Client: The target is the 3-hydroxyacyl-ACP dehydratase FabZ from Desulfobulbales.

Target sequence: MIDSRIAALIPHRPPFLWVDRIIDITGDTLTCEKDIDANLDLFSGHYPDFPIMPGVLVCEAIFQAGALLYGILHQGRQEVDGDKVPVLAKINHAKFKRPVMPGANLFISVSLVETYGHVSHFKGSAHVGDELCVKTDFTTALAPRLQSS

Starting minibinder: GRRLSPAERADAAEELVKRDFPEFYEALAPSFESARKTGEFEVSLEFDEDELADAYAVLLRIHDILFGVRQ

Predicted starting complex, target first:
């Protein structure tokens, strides 16, 4: 069962929801966690001989935490504006330092640096224990939801 | 086969980017020097929404080469 606060603020759902728990919200910074279940189907294909969490999925967890923080700080925006969703617009900087292994507990920190209109800039990181695995600066933009005719 | 060194992994990743993602190579080239020495990969990329899938693809391929097991 997903944390109801997360479900209210971002549209992502299992199996593509990469945040499990909100740990703390202080000022413009959110910390949260994700348990990387060693039995996830993706590990059978990435890679059978050496399972590792794809680096872009670690980034995706950070991006989802950013969207979550945005929703917290702009209360009700995602719930009220059904025509617009936050989307990743830029990866301004990325550092990959260590791989994330199956079974890891991923500790995610994200800060909203600034918002200009519909564009928001974030700094984020993911750790396992005290070890930095990924650090990224990224930009989201609100975009119209894709619509059937 | 044998395990690759950080320098060999960085060389392999650089060759892949030159071949398959030449549009990103200029931005990524400095990062491969650091990766040879440390095994860490650090980059600044800017792209519009039309380039997002390609940006994810290049980062995925680099990460896999640098941190994956090569046989």
């Amino acid at each position: 069962m997903i944390d109801s606060r997360i479900a209210a603020l971002i549209p992502h759902r299992p199996p593509f929801l990469w945040v499990d728990r909100i740990i703390d919200i202080t000022g413009d910074t959110l910390t949260c966690e994700k348990d990387i279940d060693a039995n996830l189907d993706l590990f059978s294909g990435h890679y059978p001989d050496f399972p590792i969490m794809p680096g872009v999925l670690v980034c995706e967890a950070i991006f989802q935490a950013g969207a979550l923080l945005y929703g917290i700080l702009h209360q009700g925006r995602q719930e009220v504006d059904g025509d617009k969703v936050p989307v990743l617009a830029k990866i301004n900087h990325a550092k990959f330092k260590r791989p994330v292994m199956p079974g890891a507990n991923l500790f995610i920190s994200v800060s909203l640096v600034e918002t200009y209109g519909h564009v928001s800039h974030f700094k984020g990181s993911a750790h396992v224990g005290d070890e930095l695995c990924v650090k990224t600066d990224f930009t989201t933009a609100l975009a119209p939801r894709l619509q059937s005719s | 086969g044998r395990r690759l060194s950080p320098a060999e992994r960085a060389d392999a990743a650089e060759e892949l980017v030159k071949r398959d993602f030449p549009e990103f190579y200029e931005a990524l080239a400095p990062s491969f020097e650091s990766a040879r020495k440390t095994g860490e990969f650090e980059v600044s990329l800017e792209f519009d929404e039309d380039e997002l899938a390609d940006a994810y693809a290049v980062l995925l391929r680099i990460h896999d080469i640098l941190f994956g097991v090569r046989q």

Consultant: Every structure and binding outcome discussed here is a computed prediction, not a measurement.

Client: What does the first trial, changing the binder's phenylalanine 47 to isoleucine, do?

Consultant: Predicted binding stays about the same, so the starting design remains the template on which changes are made. In this loop, phenylalanine rests against the target's Lys90 and Ile91, whereas isoleucine only grazes them and Ala89. Elsewhere, binder Val69 gains contact with target Tyr47. The ring appears dispensable.

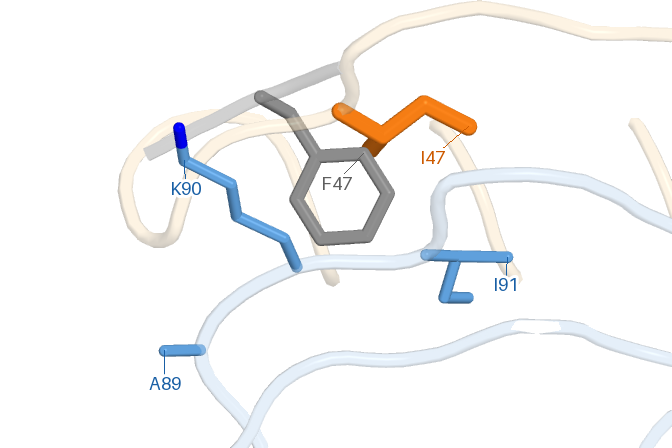
Phenylalanine 47 to isoleucine, with the old side chain gray, the new one orange, and target Ala89, Lys90 and Ile91 blue. Here and below, any dashes link polar atoms that lie close in one sampled model; the text counts only contacts that most of the models share.

Client: What about glycine 68 to alanine, in the binder's tail loop?

Consultant: It makes no appreciable difference to predicted binding, and the template stands. Glycine brushes the target's Phe50 and Ile52, while alanine's methyl group settles against target Tyr47 and Ile52, apparently adding too little to matter.

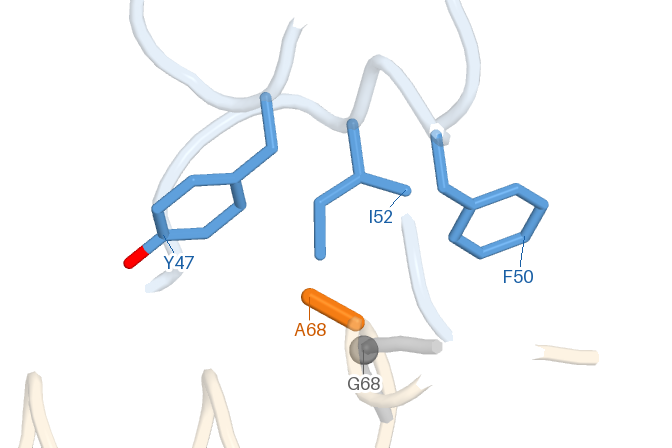
Glycine 68 to alanine, beside target Tyr47, Phe50 and Ile52.

Client: And glutamate 42 to leucine, in the binder's strand?

Consultant: That is predicted to diminish binding, so glutamate stays. It hydrogen-bonds to the target's His93 and lies against both that residue and Lys95. The leucine variant cannot be placed reliably on the target, but a hydrocarbon side chain cannot make that bond and probably suits these polar neighbours less well.

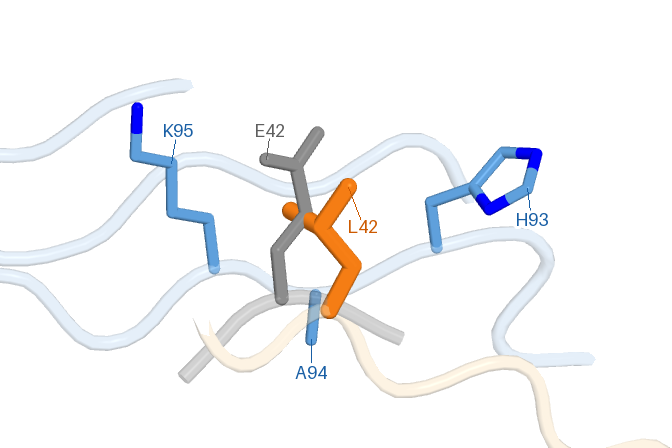
Glutamate 42 to leucine, with target His93, Ala94 and Lys95.

Client: How does phenylalanine 47 to glutamine fare?

Consultant: It is predicted to boost binding, and this design becomes the template. Glutamine keeps the contact with target Lys90 and replaces packing against Ile91 with a hydrogen bond to its backbone. Neither phenylalanine nor isoleucine has a side chain capable of this, which may explain the gain. Elsewhere, binder Glu42 forms a salt bridge with target Lys95, and binder Leu52 and Leu59 meet target Lys90 and Ile91, respectively.

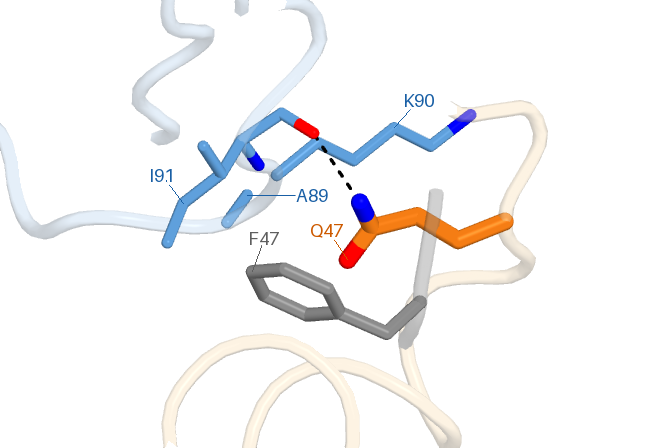
Phenylalanine 47 to glutamine, near target Ala89, Lys90 and Ile91.

Client: What happens with histidine 63 to glycine, in the binder's third helix?

Consultant: Predicted binding diminishes sharply, and the change is dropped. Histidine sits against the target's Gly55 and Phe96; with glycine, no dependable bound arrangement emerges. Removing the side chain probably sacrifices that fit and may also loosen the helix.

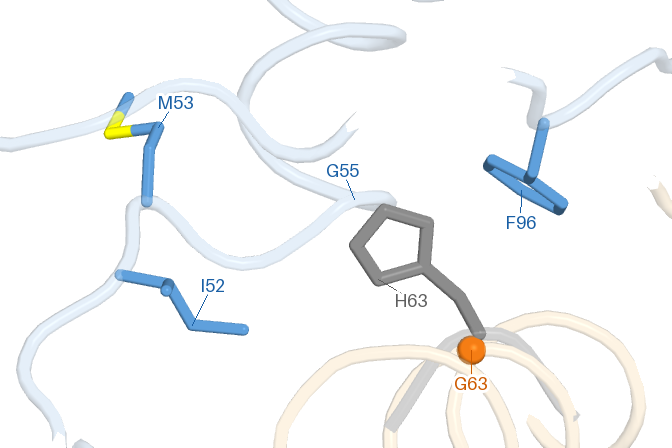
Histidine 63 to glycine, with target Ile52, Met53, Gly55 and Phe96.

Client: And leucine 45 to asparagine, in the strand?

Consultant: This is predicted to diminish binding greatly, so the template keeps leucine. Its backbone hydrogen-bonds to the backbone of target Asn92, while the variant's placement is too uncertain to describe. Asparagine is polar and a poor strand former, so it may undermine the structure presenting that bond.

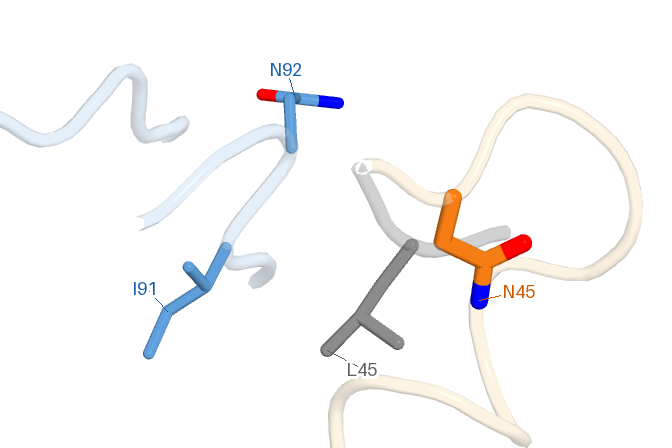
Leucine 45 to asparagine, beside target Ile91 and Asn92.

Client: What about phenylalanine 41 to tryptophan together with phenylalanine 67 to tyrosine?

Consultant: The pair is predicted to diminish binding and is set aside. In the strand, tryptophan preserves the backbone bond and packing with target Phe96. In the third helix, tyrosine adds a hydrogen bond to that residue's backbone and still touches target Phe96 and Pro99, but loses Lys97 and Arg98.

Binder Val43 gains contact with target Ala94, yet binder Val43 and Ser44 lose their bonds to target His93, and the salt bridge to target Lys95 disappears. Neither change can be blamed alone.

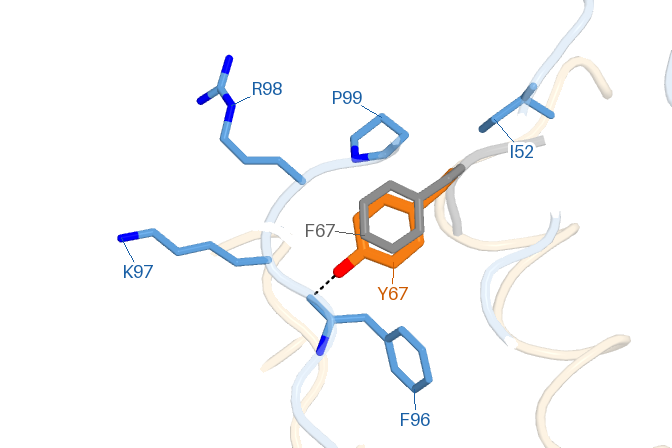
Phenylalanine 67 to tyrosine, with target Phe96, Lys97, Arg98 and Pro99.

Client: How about alanine 35 to serine with serine 44 to aspartate?

Consultant: Together they are predicted to boost binding, and both enter the template. Position 35, in the second helix, has no persistent target contact before or after. In the strand, both serine and aspartate at 44 hydrogen-bond to target His93. The contacts do not explain the gain.

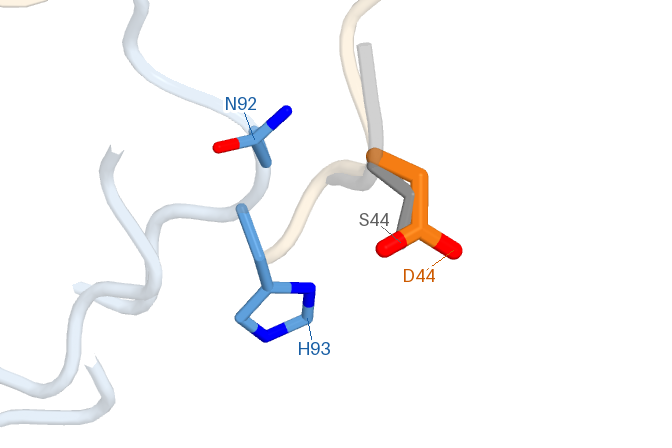
Serine 44 to aspartate, next to target Asn92 and His93.

Client: What does leucine 45 to arginine do?

Consultant: Binding is predicted to diminish steeply, so leucine stays. The backbone bond to target Asn92 survives, but the binder loses the links from Glu42 to target Lys95, Val43 to target His93, and Gln47 to target Lys90. Binder Glu40 gains salt bridges to target Lys95 and Lys97, and binder Asp44 leans on target His93, evidently without compensating. A long, charged side chain may disturb how the strand sits.

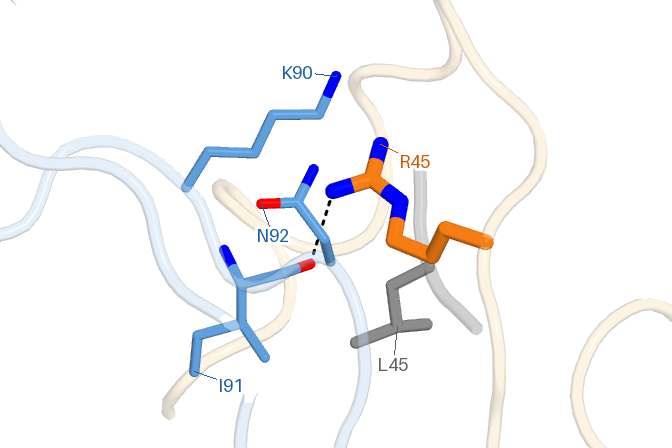
Leucine 45 to arginine, with target Lys90, Ile91 and Asn92.

Client: And tyrosine 56 to phenylalanine, in the third helix?

Consultant: Predicted binding holds roughly steady, and the template keeps tyrosine. Both rings nestle among the target's Val56, Phe63, Leu88 and Ile91. Phenylalanine gives up a hydrogen bond to the backbone of target Val56, suggesting that the hydroxyl contributes little in this template.

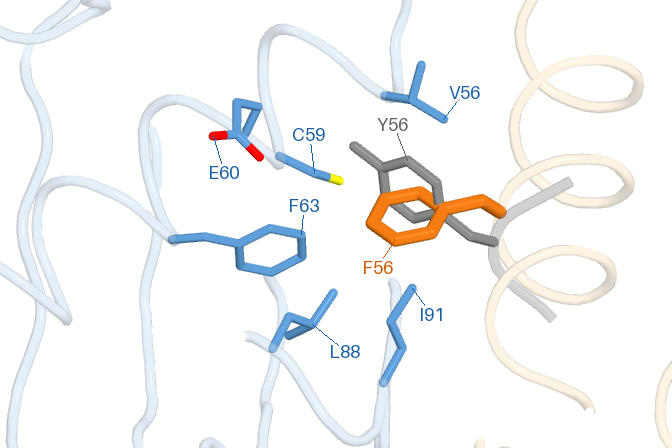
Tyrosine 56 to phenylalanine, among target Val56, Phe63, Leu88 and Ile91.

Client: What about tyrosine 56 to tryptophan?

Consultant: Again, predicted binding hardly moves, and tyrosine stays. The larger ring retains target Val56, Phe63 and Ile91, trades Leu88 for Cys59, and lacks the hydrogen bond. This hydrophobic patch seems to accept all three aromatic side chains.

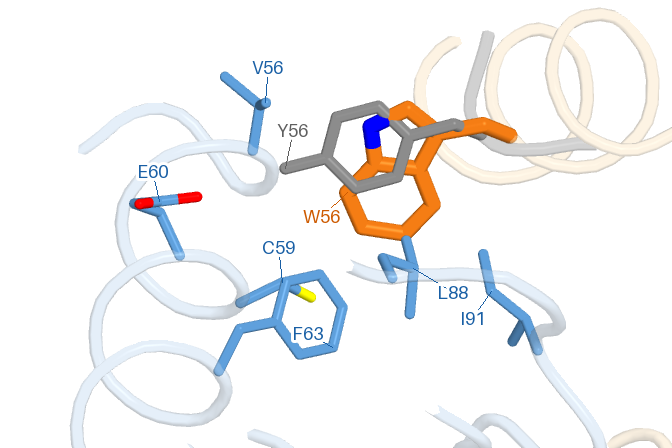
Tyrosine 56 to tryptophan, among target Val56, Cys59, Phe63, Leu88 and Ile91.

Client: How does leucine 60 to glycine fare, in the same helix?

Consultant: It is predicted to boost binding greatly, giving a new template. Leucine presses against target Val56, which glycine scarcely reaches. Binder Tyr56 now touches target Cys59 and hydrogen-bonds to the backbone of target Glu60. Binder Asp64 exchanges its hydrogen bond to target Tyr47 for one to the backbone of target Gly55. Glycine usually destabilizes a helix, but removing bulk here may let neighbouring residues settle closer to the target.

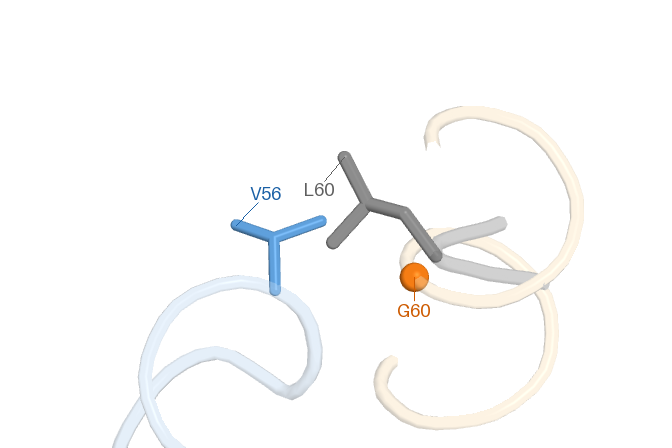
Leucine 60 to glycine, opposite target Val56.

Client: What happens with aspartate 44 to serine, restoring the original residue?

Consultant: Predicted binding is essentially unchanged, so aspartate remains. Either residue hydrogen-bonds to target His93, and the negative charge seems unnecessary here. That does not establish that binder Ser35 caused the earlier gain, because the template has since changed.

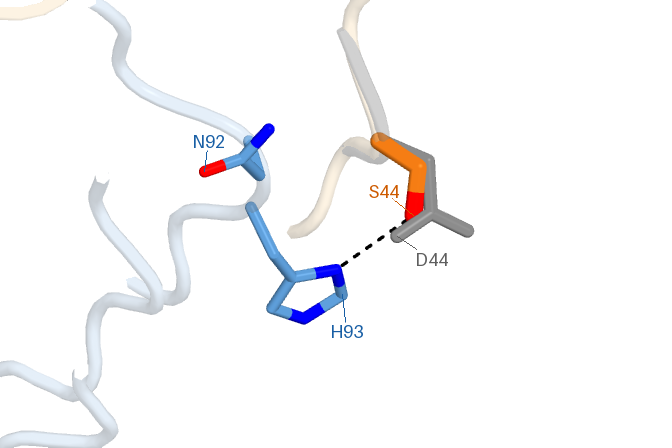
Aspartate 44 to serine, next to target Asn92 and His93.

Client: And aspartate 44 to tyrosine combined with histidine 63 to methionine?

Consultant: This trial is predicted to diminish binding severely, and neither change is kept. Tyrosine touches target His93 without the hydrogen bond. Methionine still meets target Gly55 and Phe96 and reaches Val134, but loses histidine's bond to the Gly55 backbone.

Binder Glu40 gains salt bridges to target Lys95 and Lys97, while binder Val43, Tyr56 and Leu59 lose contacts with target His93, Cys59 and Ala94, respectively. The missing hydrogen bonds are a plausible cause, though the two changes cannot be separated.

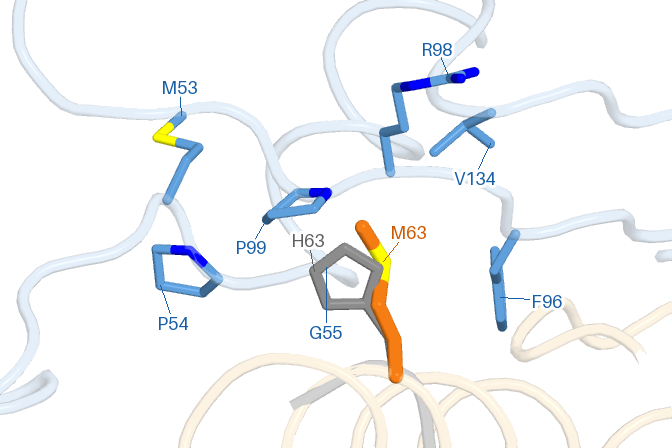
Histidine 63 to methionine, with target Gly55, Phe96 and Val134.

Client: What about leucine 45 to alanine with arginine 70 to isoleucine?

Consultant: Predicted binding diminishes greatly, leaving the template as it is. Alanine keeps the backbone bond to target Asn92. In the tail, isoleucine loses arginine's contact with target Phe50, while binder Val69 picks up target Tyr47. Either change could be responsible, although the other substitutions at 45 suggest that leucine's hydrophobic bulk supports the strand.

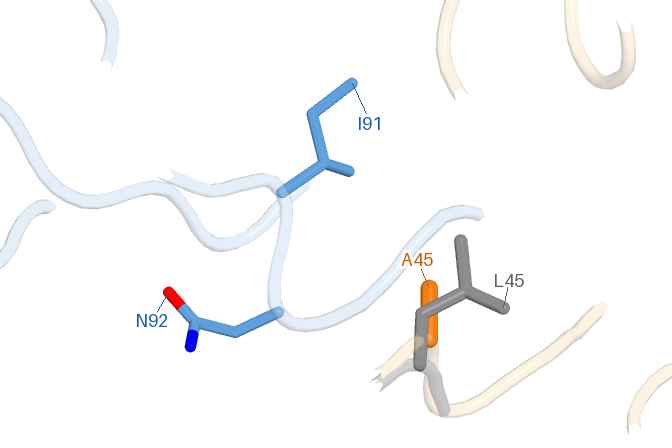
Leucine 45 to alanine, beside target Ile91 and Asn92.

Client: How about glutamate 40 to lysine, in the loop before the strand?

Consultant: The change is predicted to diminish binding and is not adopted. Both side chains lie against target Lys97, but lysine brings two positive charges together. Binder Glu42 also loses its salt bridge to target Lys95. Repulsion is a likely explanation.

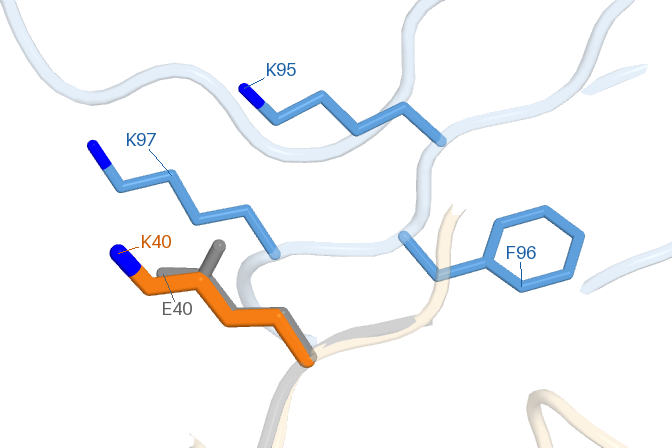
Glutamate 40 to lysine, near target Lys95, Phe96 and Lys97.

Client: Which design comes out best overall?

Consultant: The one carrying alanine 35 to serine, serine 44 to aspartate, phenylalanine 47 to glutamine and leucine 60 to glycine. It is predicted to bind far better than the start, with a confidently modelled interface.

Its sequence: GRRLSPAERADAAEELVKRDFPEFYEALAPSFESSRKTGEFEVDLEQDEDELADAYAVLGRIHDILFGVRQ

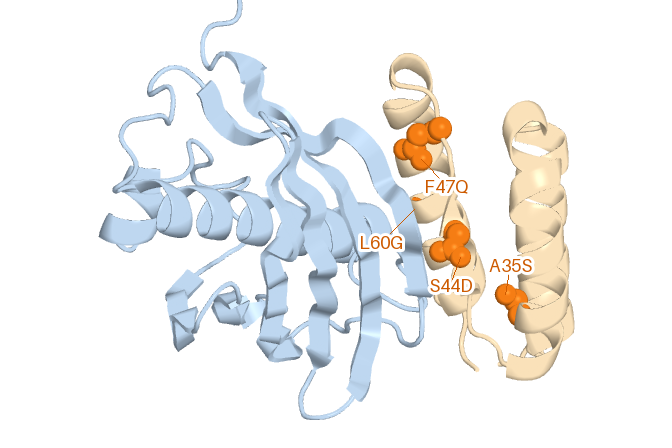
The final complex, with the target pale blue, the binder pale orange, and side chains that differ from the start as orange spheres.

Client: So what does this target want from a binder?

Consultant: The predictions favor a binder strand whose Phe41, Val43 and Leu45 pair backbone to backbone with target Phe96, Ala94 and Asn92. Around it they favor polar side chains: glutamate at 42 for target His93 and Lys95, aspartate or serine at 44, and glutamine at 47 for the backbone of target Ile91.

On the binder's third helix, Leu52, Leu59, Phe67 and an aromatic residue at 56 supply hydrophobic packing. Glycine is favored over leucine at 60, with binder His63 and Asp64 hydrogen-bonding to the backbone of target Gly55.

The predictions argue against positive charge at binder position 40, leucine at 42, and replacing Leu45 or His63. Enlarging the rings at 41 and 67 together is also unfavorable.